# A nanobody against a bacterial response regulator domain

Our target is a response regulatory domain-containing protein from an unclassified bacterium, possibly just one domain of it.

Its sequence is: MSKIKVMFSSRPKLLSDIIRNMIERQSDMIVVGEVIDPIELIFALRDTDVDVVIITPHKANGEPRICGQLLKENPKMRILILTGESESVHIYQSGSRPEKIERPTEQIIIDVIRNHN

The starting nanobody is: QVQLVESGGGLVQAGGSLRLSCAASGRTSDIISVGWFRQAQGKEREFVATIVKKSGRTYYTNSVKGRFTISRDDATNTVYLQMNSLKPEDTAIYYCAASDFYRFGGYVKPSDYDYWGQGTQVTVSS

This is the structural model for those sequences.
């Protein structure tokens, strides 16, 4: 039984701590790293085996350009962008159209990480 | 778990060189990064250098750039710190530390490391 490996790229620290605590309560998940600048994910993902990346940008204008490169190099990975301003999650993965969920509950975020529908 | 043992410290004149070694044993396959920290008498432990095990990426604190080099030997699970052009201000206990959690660059702190060696004294005389 392998755990789902999660990496964060998040500011502010409070939101990052909330999400980390949520994930660490799940027996099937493990946090394997954190970066502050999303550009560092390019290097971090080469050095660490990661299933899901969670990005919490300061602004609601997520950065699709970085997601494209990350998915190109890591095609089985999923990217979740959690925007504090809009309280939404955007889900990116290879071969699928981006998805958006408004005001997701904690359980919905966990289900997305598990790849549950 | 992981055990870390430092060696190579000692007394050296200013302008001299030392090479520190950090030998890792135990369950080392999960280690993502190894770093060197130092603590001068009466000061807080401070970051010196780090190396990411898989890619070999390195990062140095500004005061040692160009003088210190961190490197690794995967065959022996050993990380080295080559210290050149040593100054009296480099006098400290040097600690090796390892982490199984990815964090890199200017955000690296002692709290990011889970495993620590006992330290080795480096003394640089005038």
């Amino acid at each position: 039984m392998s755990k789902i490996k999660v990496m964060f790229s998040s500011r502010p620290k409070l939101l990052s701590d909330i999400i980390r605590n949520m994930i660490e309560r799940q027996s099937d998940m493990i946090v394997v790293g954190e970066v502050i600048d999303p550009i560092e994910l390019i290097f971090a993902l080469r050095d660490t085996d990661v299933d899901v990346v969670i990005i919490t940008p300061h602004k609601a204008n997520g950065e699709p350009r970085i997601c494209g490169q990350l998915l190109k190099e890591n095609p089985k990975m999923r990217i979740l962008i959690l925007t504090g301003e809009s309280e939404s999650v955007h889900i990116y993965q290879s071969g699928s159209r981006p998805e958006k969920i408004e005001r997701p509950t904690e359980q919905i975020i966990i289900d997305v990480i598990r790849n549950h529908n | 778990q992981v055990q870390l043992v430092e060696s190579g410290g000692g007394l050296v004149q200013a302008g001299g060189s030392l090479r520190l070694s950090c030998a890792a044993s135990g369950r080392t396959s999960d280690i993502i990064s190894v770093g060197w920290f130092r603590q001068a008498q009466g000061k807080e432990r401070e970051f010196v250098a780090t190396i990411v095990k898989k890619s070999g990426r390195t990062y140095y604190t500004n005061s040692v750039k160009g003088r210190f080099t961190i490197s690794r030997d995967d065959a022996t699970n050993t990380v080295y710190l080559q210290m050149n052009s040593l100054k009296p201000e480099d006098t400290a206990i040097y600690y090796c530390a390892a982490s199984d959690f990815y964090r890199f660059g200017g955000y690296v702190k002692p709290s990011d490391y889970d495993y620590w060696g006992q330290g080795t004294q480096v003394t640089v005389s005038s």

We number each chain sequentially, without an antibody scheme. Every structure and outcome here is a computed view of the interface, and none is a laboratory measurement.

The site on the target combines a stretch from Val31 to Val35 with a helix carrying Glu40, Phe43, Arg46 and Asp47. At the start, the binder's CDR2 loop faces the helix, while Phe101 and Tyr102 of CDR3 lie along the stretch. We compare each variant with the working design, meaning the best so far.

## CDR2 and the target's helix

We begin in CDR2, changing valine 52 to proline and arginine 57 to serine. This variant is predicted to associate far less readily than the working design. Originally Val52 rests against the target's Asp47, while Arg57 pairs with Glu40 and leans on Phe43. Serine lacks that charge and reach, and proline may distort the loop. No reliable pose emerges, and we cannot separate the two effects.

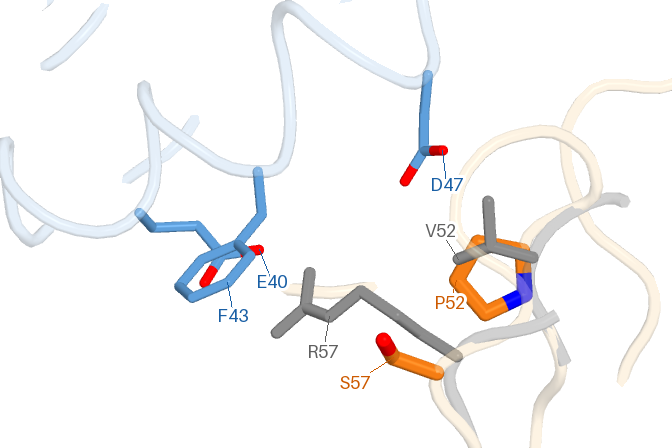
Valine 52 to proline and arginine 57 to serine, overlaid on the earlier pose near the target's Glu40, Phe43 and Asp47, with old side chains gray, new ones orange and target residues blue. Only one of the repeated predictions is pictured each time, with dashes for its possible hydrogen bonds; some don't hold up in repeat predictions, and the text doesn't count them.

Next come arginine 57 to lysine and, in CDR3, phenylalanine 104 to isoleucine. According to the prediction, this variant binds worse. Lys57 forms its salt bridge with the target's Asp47 instead of Glu40. Ile104 meets the target's Val35, Ile36 and Glu40, where phenylalanine only grazed Glu40. Meanwhile the binder's Phe101 loses the target's Arg20 and Glu34. With gains and losses mixed, the cause stays open.

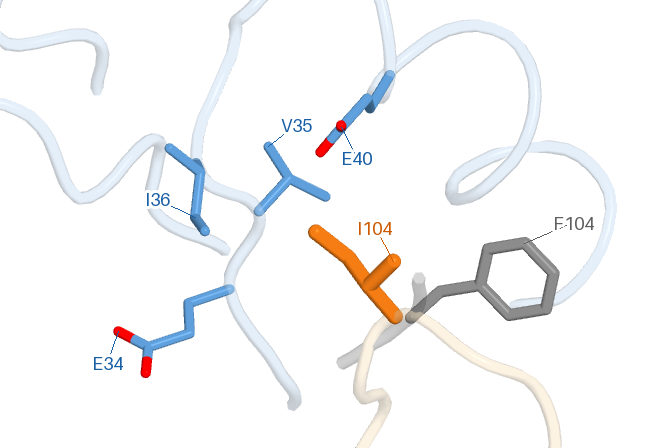
Phenylalanine 104 to isoleucine, beside the target's Glu34, Val35, Ile36 and Glu40.

With valine 52 to aspartate alone, predicted binding comes out far weaker, and the complex has no dependable arrangement. Valine sits against the target's Asp47, so the edit probably forces two negative charges together.

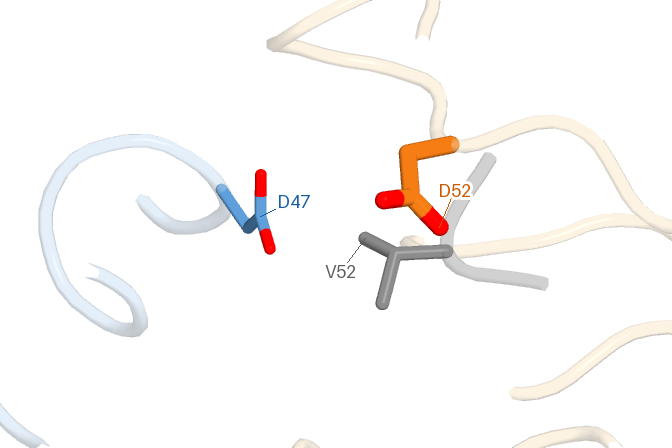
Valine 52 to aspartate, beside the target's Asp47.

## CDR3 and the neighbouring loops

Now we change threonine 58 to isoleucine in CDR2, with aspartate 100 to valine and glycine 105 to asparagine in CDR3. Computed affinity improves, and this becomes the working design. Positions 58 and 105 make no lasting contact, and position 100 only brushes the target's Val32, before and after.

Elsewhere, the binder's Ile32 reaches the target's Thr48, its Lys54 hydrogen-bonds to the backbone of Leu45, and its Arg57 leaves Glu40 and Phe43. Removing a negative charge near an acidic site may help, but no edit is isolated.

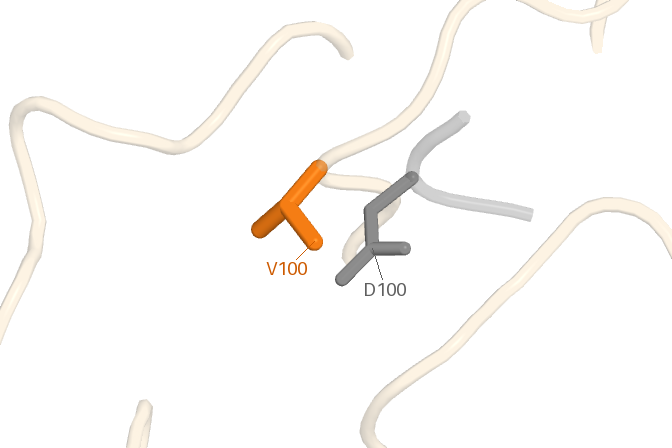
Aspartate 100 to valine, with no target residue close enough to draw.

Take arginine 27 to phenylalanine and serine 29 to threonine in CDR1, plus phenylalanine 101 to tryptophan. The variant is expected to associate less readily. Position 27 gives up an approach to the target's like-charged Lys3 and scarcely reaches Met1, while position 29 keeps its backbone hydrogen bond to Lys5. Trp101 covers the target's Val31 to Gly33, as phenylalanine does, and adds Arg20 and Glu34. The binder's Phe104 loses the target's Glu40, but the contacts offer no clear explanation.

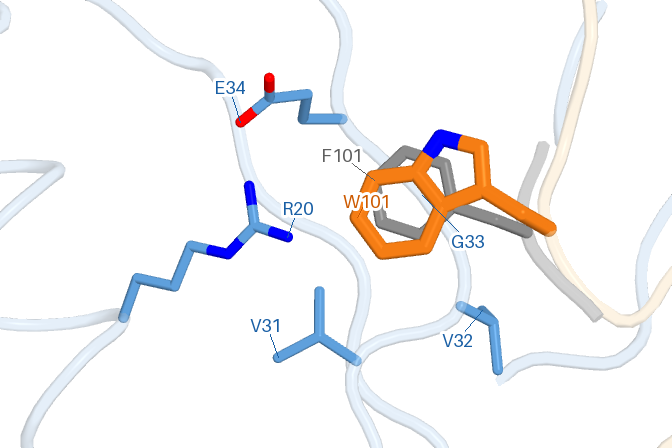
Phenylalanine 101 to tryptophan, beside the target's Arg20 and Val31 through Glu34.

Within CDR3, we change phenylalanine 104 to proline and aspartate 112 to asparagine. The prediction has this variant binding better, so both edits carry forward. Phe104 lies against the target's Glu40, whereas Pro104 settles against Glu34, Val35 and Ile36. Position 112 stays out of contact. Proline may steady the loop, and asparagine removes another negative charge, so either could contribute.

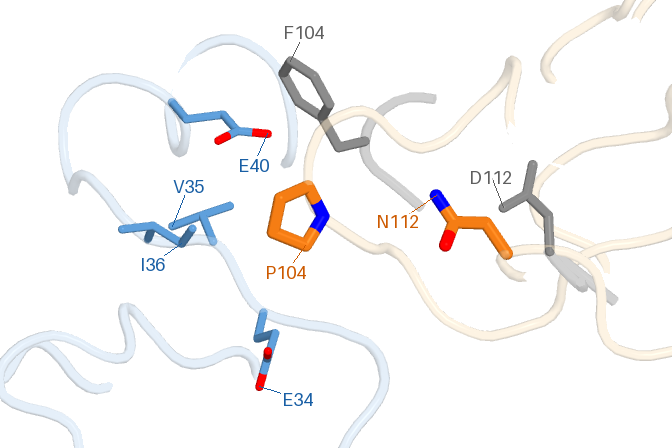
Phenylalanine 104 to proline and aspartate 112 to asparagine, with the target's Glu34, Val35, Ile36 and Glu40.

## Around the target's Arg46 and Asp47

With serine 55 to tyrosine in CDR2, modelled binding comes out weaker. Serine donates a hydrogen bond to the target's Asp47, while tyrosine lies against Arg46 instead. Both have a hydroxyl, but apparently only the short side chain places it where the carboxylate can use it.

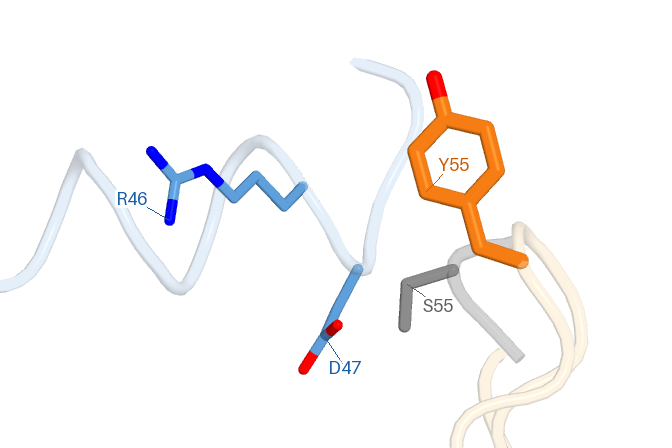
Serine 55 to tyrosine, beside the target's Arg46 and Asp47.

For serine 55 to tryptophan with arginine 57 to phenylalanine, predicted affinity declines sharply. In the working design, both original residues engage the target's Asp47, through a hydrogen bond and a salt bridge respectively. Two bulky rings plausibly leave that carboxylate short of partners, and no convincing pose remains.

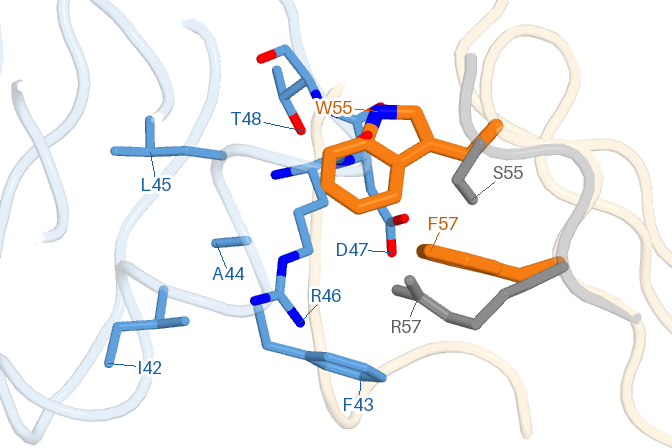
Serine 55 to tryptophan and arginine 57 to phenylalanine, overlaid on the earlier pose beside the target's Ile42 through Thr48.

Consider lysine 54 to arginine in CDR2, with phenylalanine 101 to leucine. This variant is computed to associate far less readily. Lys54 hydrogen-bonds to the target's backbone at Leu45 and Thr48 and pairs with Asp49. Arginine keeps the charge and stays nearby, yet makes none of those bonds. Leu101 touches only the target's Val32, where phenylalanine spans Arg20 and Val31 through Glu34. Both substitutions look conservative, but each sheds contacts.

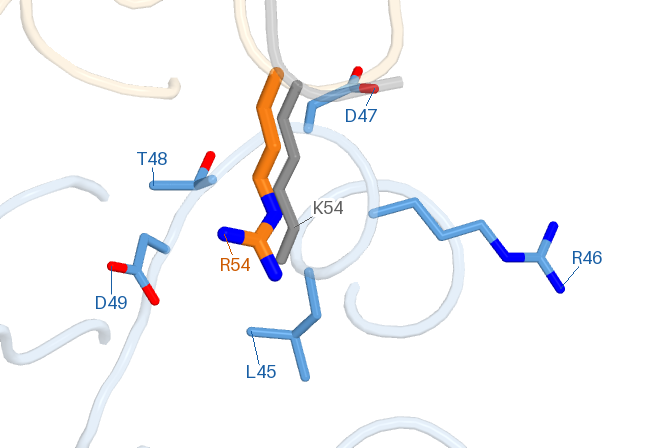
Lysine 54 to arginine, beside the target's Leu45 through Asp49.

## The base of CDR3 and the target's Val32

We turn to serine 99 to leucine, at the beginning of CDR3. According to the prediction, the variant binds better, and it becomes the working design. Neither side chain holds a contact with the target. However, the binder's Tyr102 gains the target's Thr48 and its Tyr107 gains Asp47, while its Pro104 lets go of Glu34 and Ile36. Leucine may act indirectly, by shaping the loop that presents those tyrosines.

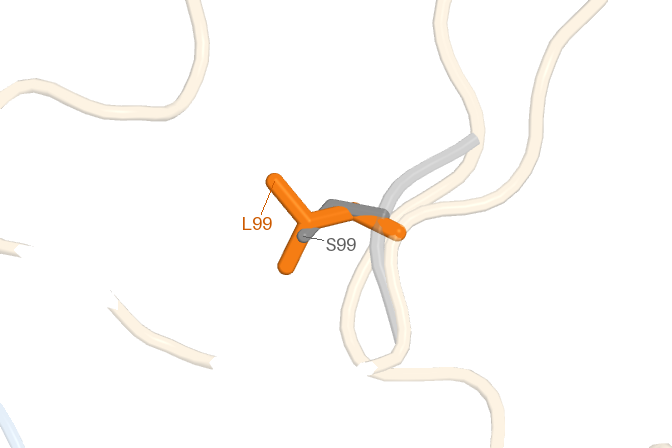
Serine 99 to leucine, with no target residue close enough to draw.

With isoleucine 32 to glutamine in CDR1 and valine 100 to phenylalanine, expected binding comes out weaker. Gln32 replaces a packing contact at the target's Thr48 with hydrogen bonds to Thr48 and the backbone of Val32. Phe100, like valine, hardly reaches the target. Both newly gained tyrosine contacts disappear, which may outweigh the added bonds, since polar groups must also shed water to bind.

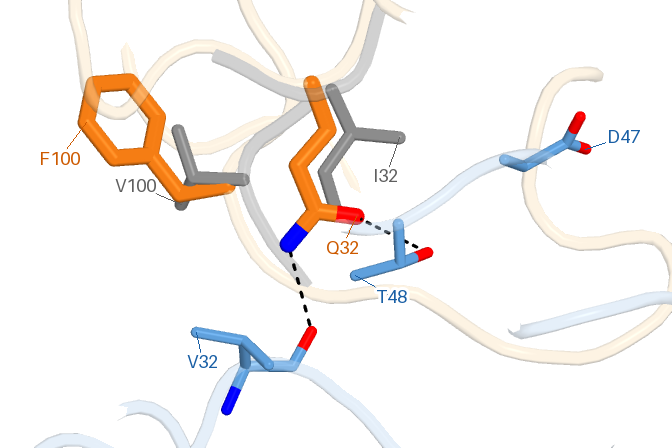
Isoleucine 32 to glutamine and valine 100 to phenylalanine, with the target's Val32, Asp47 and Thr48.

## The tip of CDR2

For serine 55 to phenylalanine, computed affinity declines. The hydrogen bond to the target's Asp47 goes, and the ring only skims Arg46. As with tyrosine, an aromatic surface seems a poor exchange for a well-placed small hydroxyl.

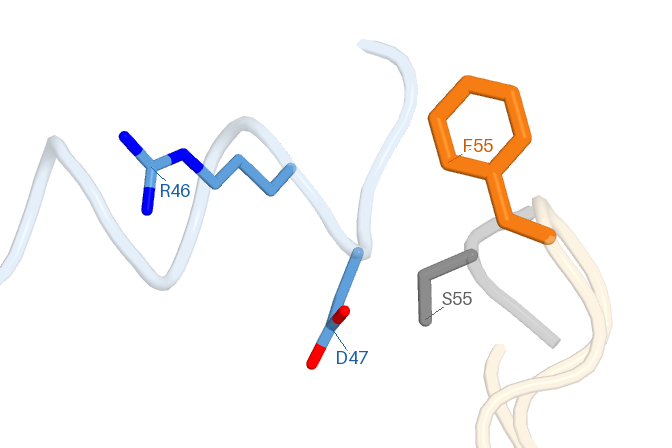
Serine 55 to phenylalanine, beside the target's Arg46 and Asp47.

Here we pair valine 52 to lysine with serine 55 to glycine. The variant is predicted to associate far less readily. Lys52 lies against the target's Asp47 without forming a salt bridge, and Gly55 has no hydroxyl to offer it. The binder's Tyr102 and Tyr107 also lose their packing against the target's Thr48 and Asp47. An opposite charge nearby does not guarantee a useful pairing.

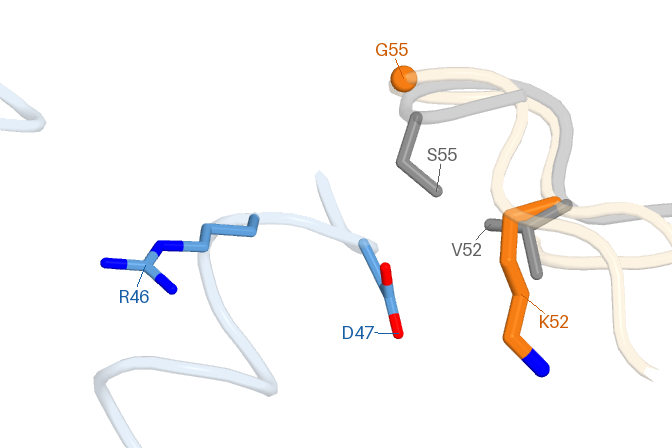
Valine 52 to lysine and serine 55 to glycine, beside the target's Arg46 and Asp47.

## The aromatic residues of CDR3

Now we change phenylalanine 101 to isoleucine alone. The prediction has it binding far worse. Contact shrinks from the target's Val31 through Glu34 to just Val32, as it did with leucine, and the binder's Pro104 loses the target's Val35. Hydrophobicity alone seems insufficient here: a flat ring can lie along this stretch in a way these branched chains do not.

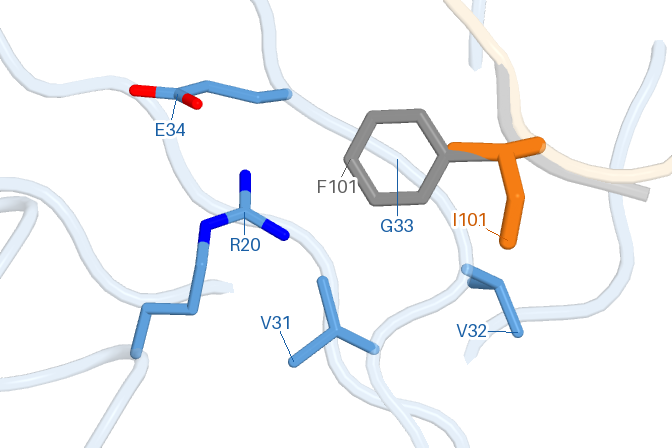
Phenylalanine 101 to isoleucine, beside the target's Arg20 and Val31 through Glu34.

With valine 52 to leucine and tyrosine 102 to arginine, modelled binding comes out far weaker. Leu52 still touches the target's Asp47. Arg102 keeps the backbone hydrogen bonds to the target's Val32 and Glu34 and the contacts with Met7 and Ala44, but loses Val35, Asp47 and Thr48. The missing ring is a likely cause, although leucine's extra bulk may also matter.

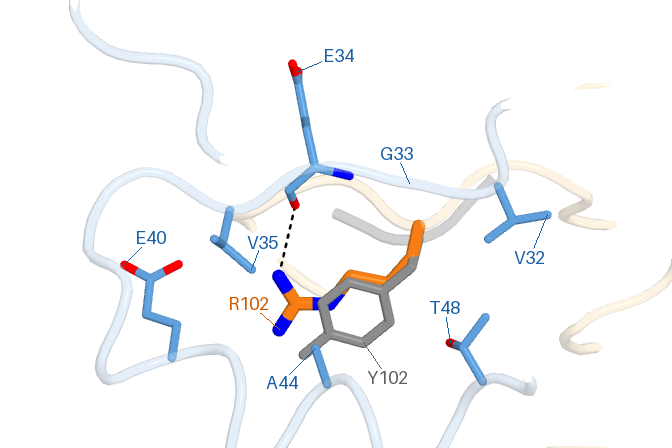
Tyrosine 102 to arginine, with the target's Val32 through Val35, Glu40, Ala44 and Thr48.

For tyrosine 107 to glycine, predicted affinity declines. Tyrosine both rests against the target's Asp47 and hydrogen-bonds to it, and glycine does neither. The binder's Tyr102 also loses the target's Thr48, suggesting that one tyrosine helps position the other.

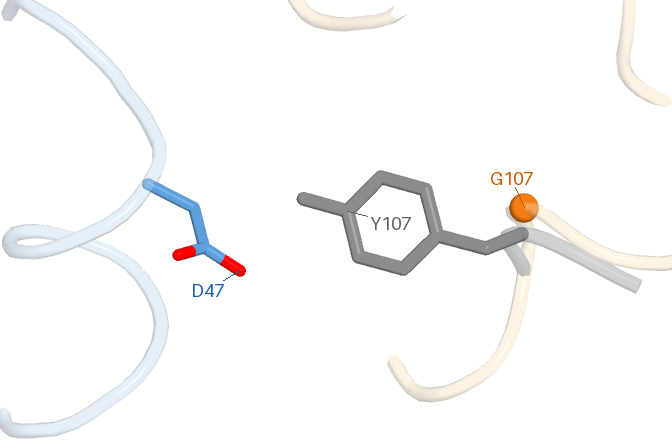
Tyrosine 107 to glycine, beside the target's Asp47.

We combine lysine 54 to asparagine, phenylalanine 101 to threonine and tyrosine 107 to serine. This variant is expected to associate far less readily. Shorter polar groups replace the binder's links to the target's Asp49, its Val31 to Glu34 stretch and its Asp47. No trustworthy pose results, so we cannot apportion the loss.

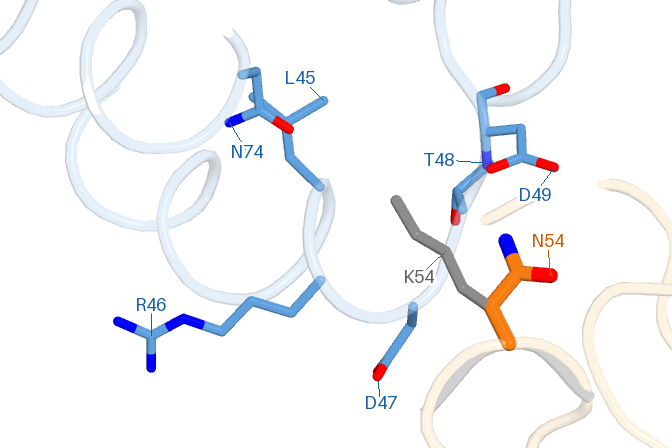
Lysine 54 to asparagine, beside the target's Leu45 through Asp49 and Asn74.

Then comes tyrosine 107 to arginine. According to the prediction, it binds worse. Arginine makes a salt bridge with the target's Asp47, replacing tyrosine's hydrogen bond and ring packing, and the binder's Tyr102 again loses the target's Thr48. Together with the glycine result, this suggests that the ring supplies something a charge cannot.

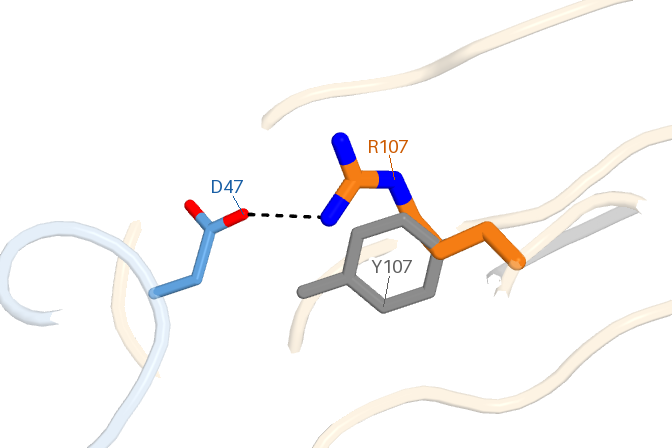
Tyrosine 107 to arginine, beside the target's Asp47.

## The interface as a whole

The best design overall carries threonine 58 to isoleucine, serine 99 to leucine, aspartate 100 to valine, phenylalanine 104 to proline, glycine 105 to asparagine and aspartate 112 to asparagine. It is predicted to bind far better than the start, with a confidently modelled interface.

Its sequence is: QVQLVESGGGLVQAGGSLRLSCAASGRTSDIISVGWFRQAQGKEREFVATIVKKSGRIYYTNSVKGRFTISRDDATNTVYLQMNSLKPEDTAIYYCAALVFYRPNGYVKPSNYDYWGQGTQVTVSS

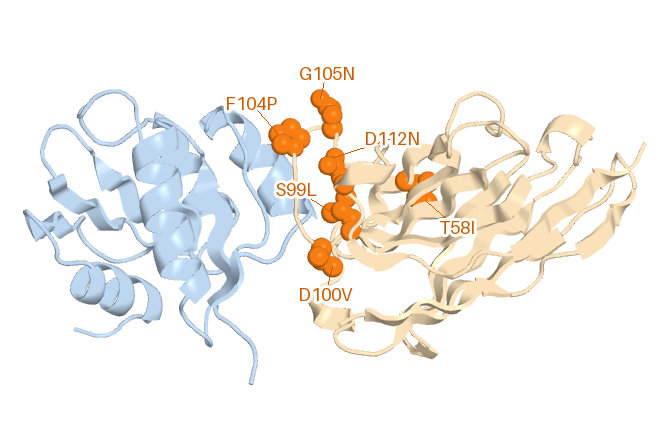
The whole final complex, with the target pale blue, the binder pale orange and the side chains that differ from the start as orange spheres.

So what does this target want? Along its Val31 to Val35 stretch, the predictions favor aromatic rings from the binder: phenylalanine at 101 and tyrosine at 102, whose backbone also bonds to the target. Around its Asp47, they favor a compact valine at 52, a small hydroxyl at 55, arginine at 57 and tyrosine at 107. Lysine at 54 ties into the target's backbone and Asp49, and isoleucine at 32 covers its Thr48. The preferences at 32, 54, 57 and 102 rest on combined edits and are less certain.

The predictions argue against a negative charge at binder position 52, bulky rings at 55, and removing the rings at 101 or 107. They favor keeping those direct contacts and adjusting the residues around them, with leucine at 99 and, as parts of combined changes, proline at 104 and fewer acidic side chains in CDR3.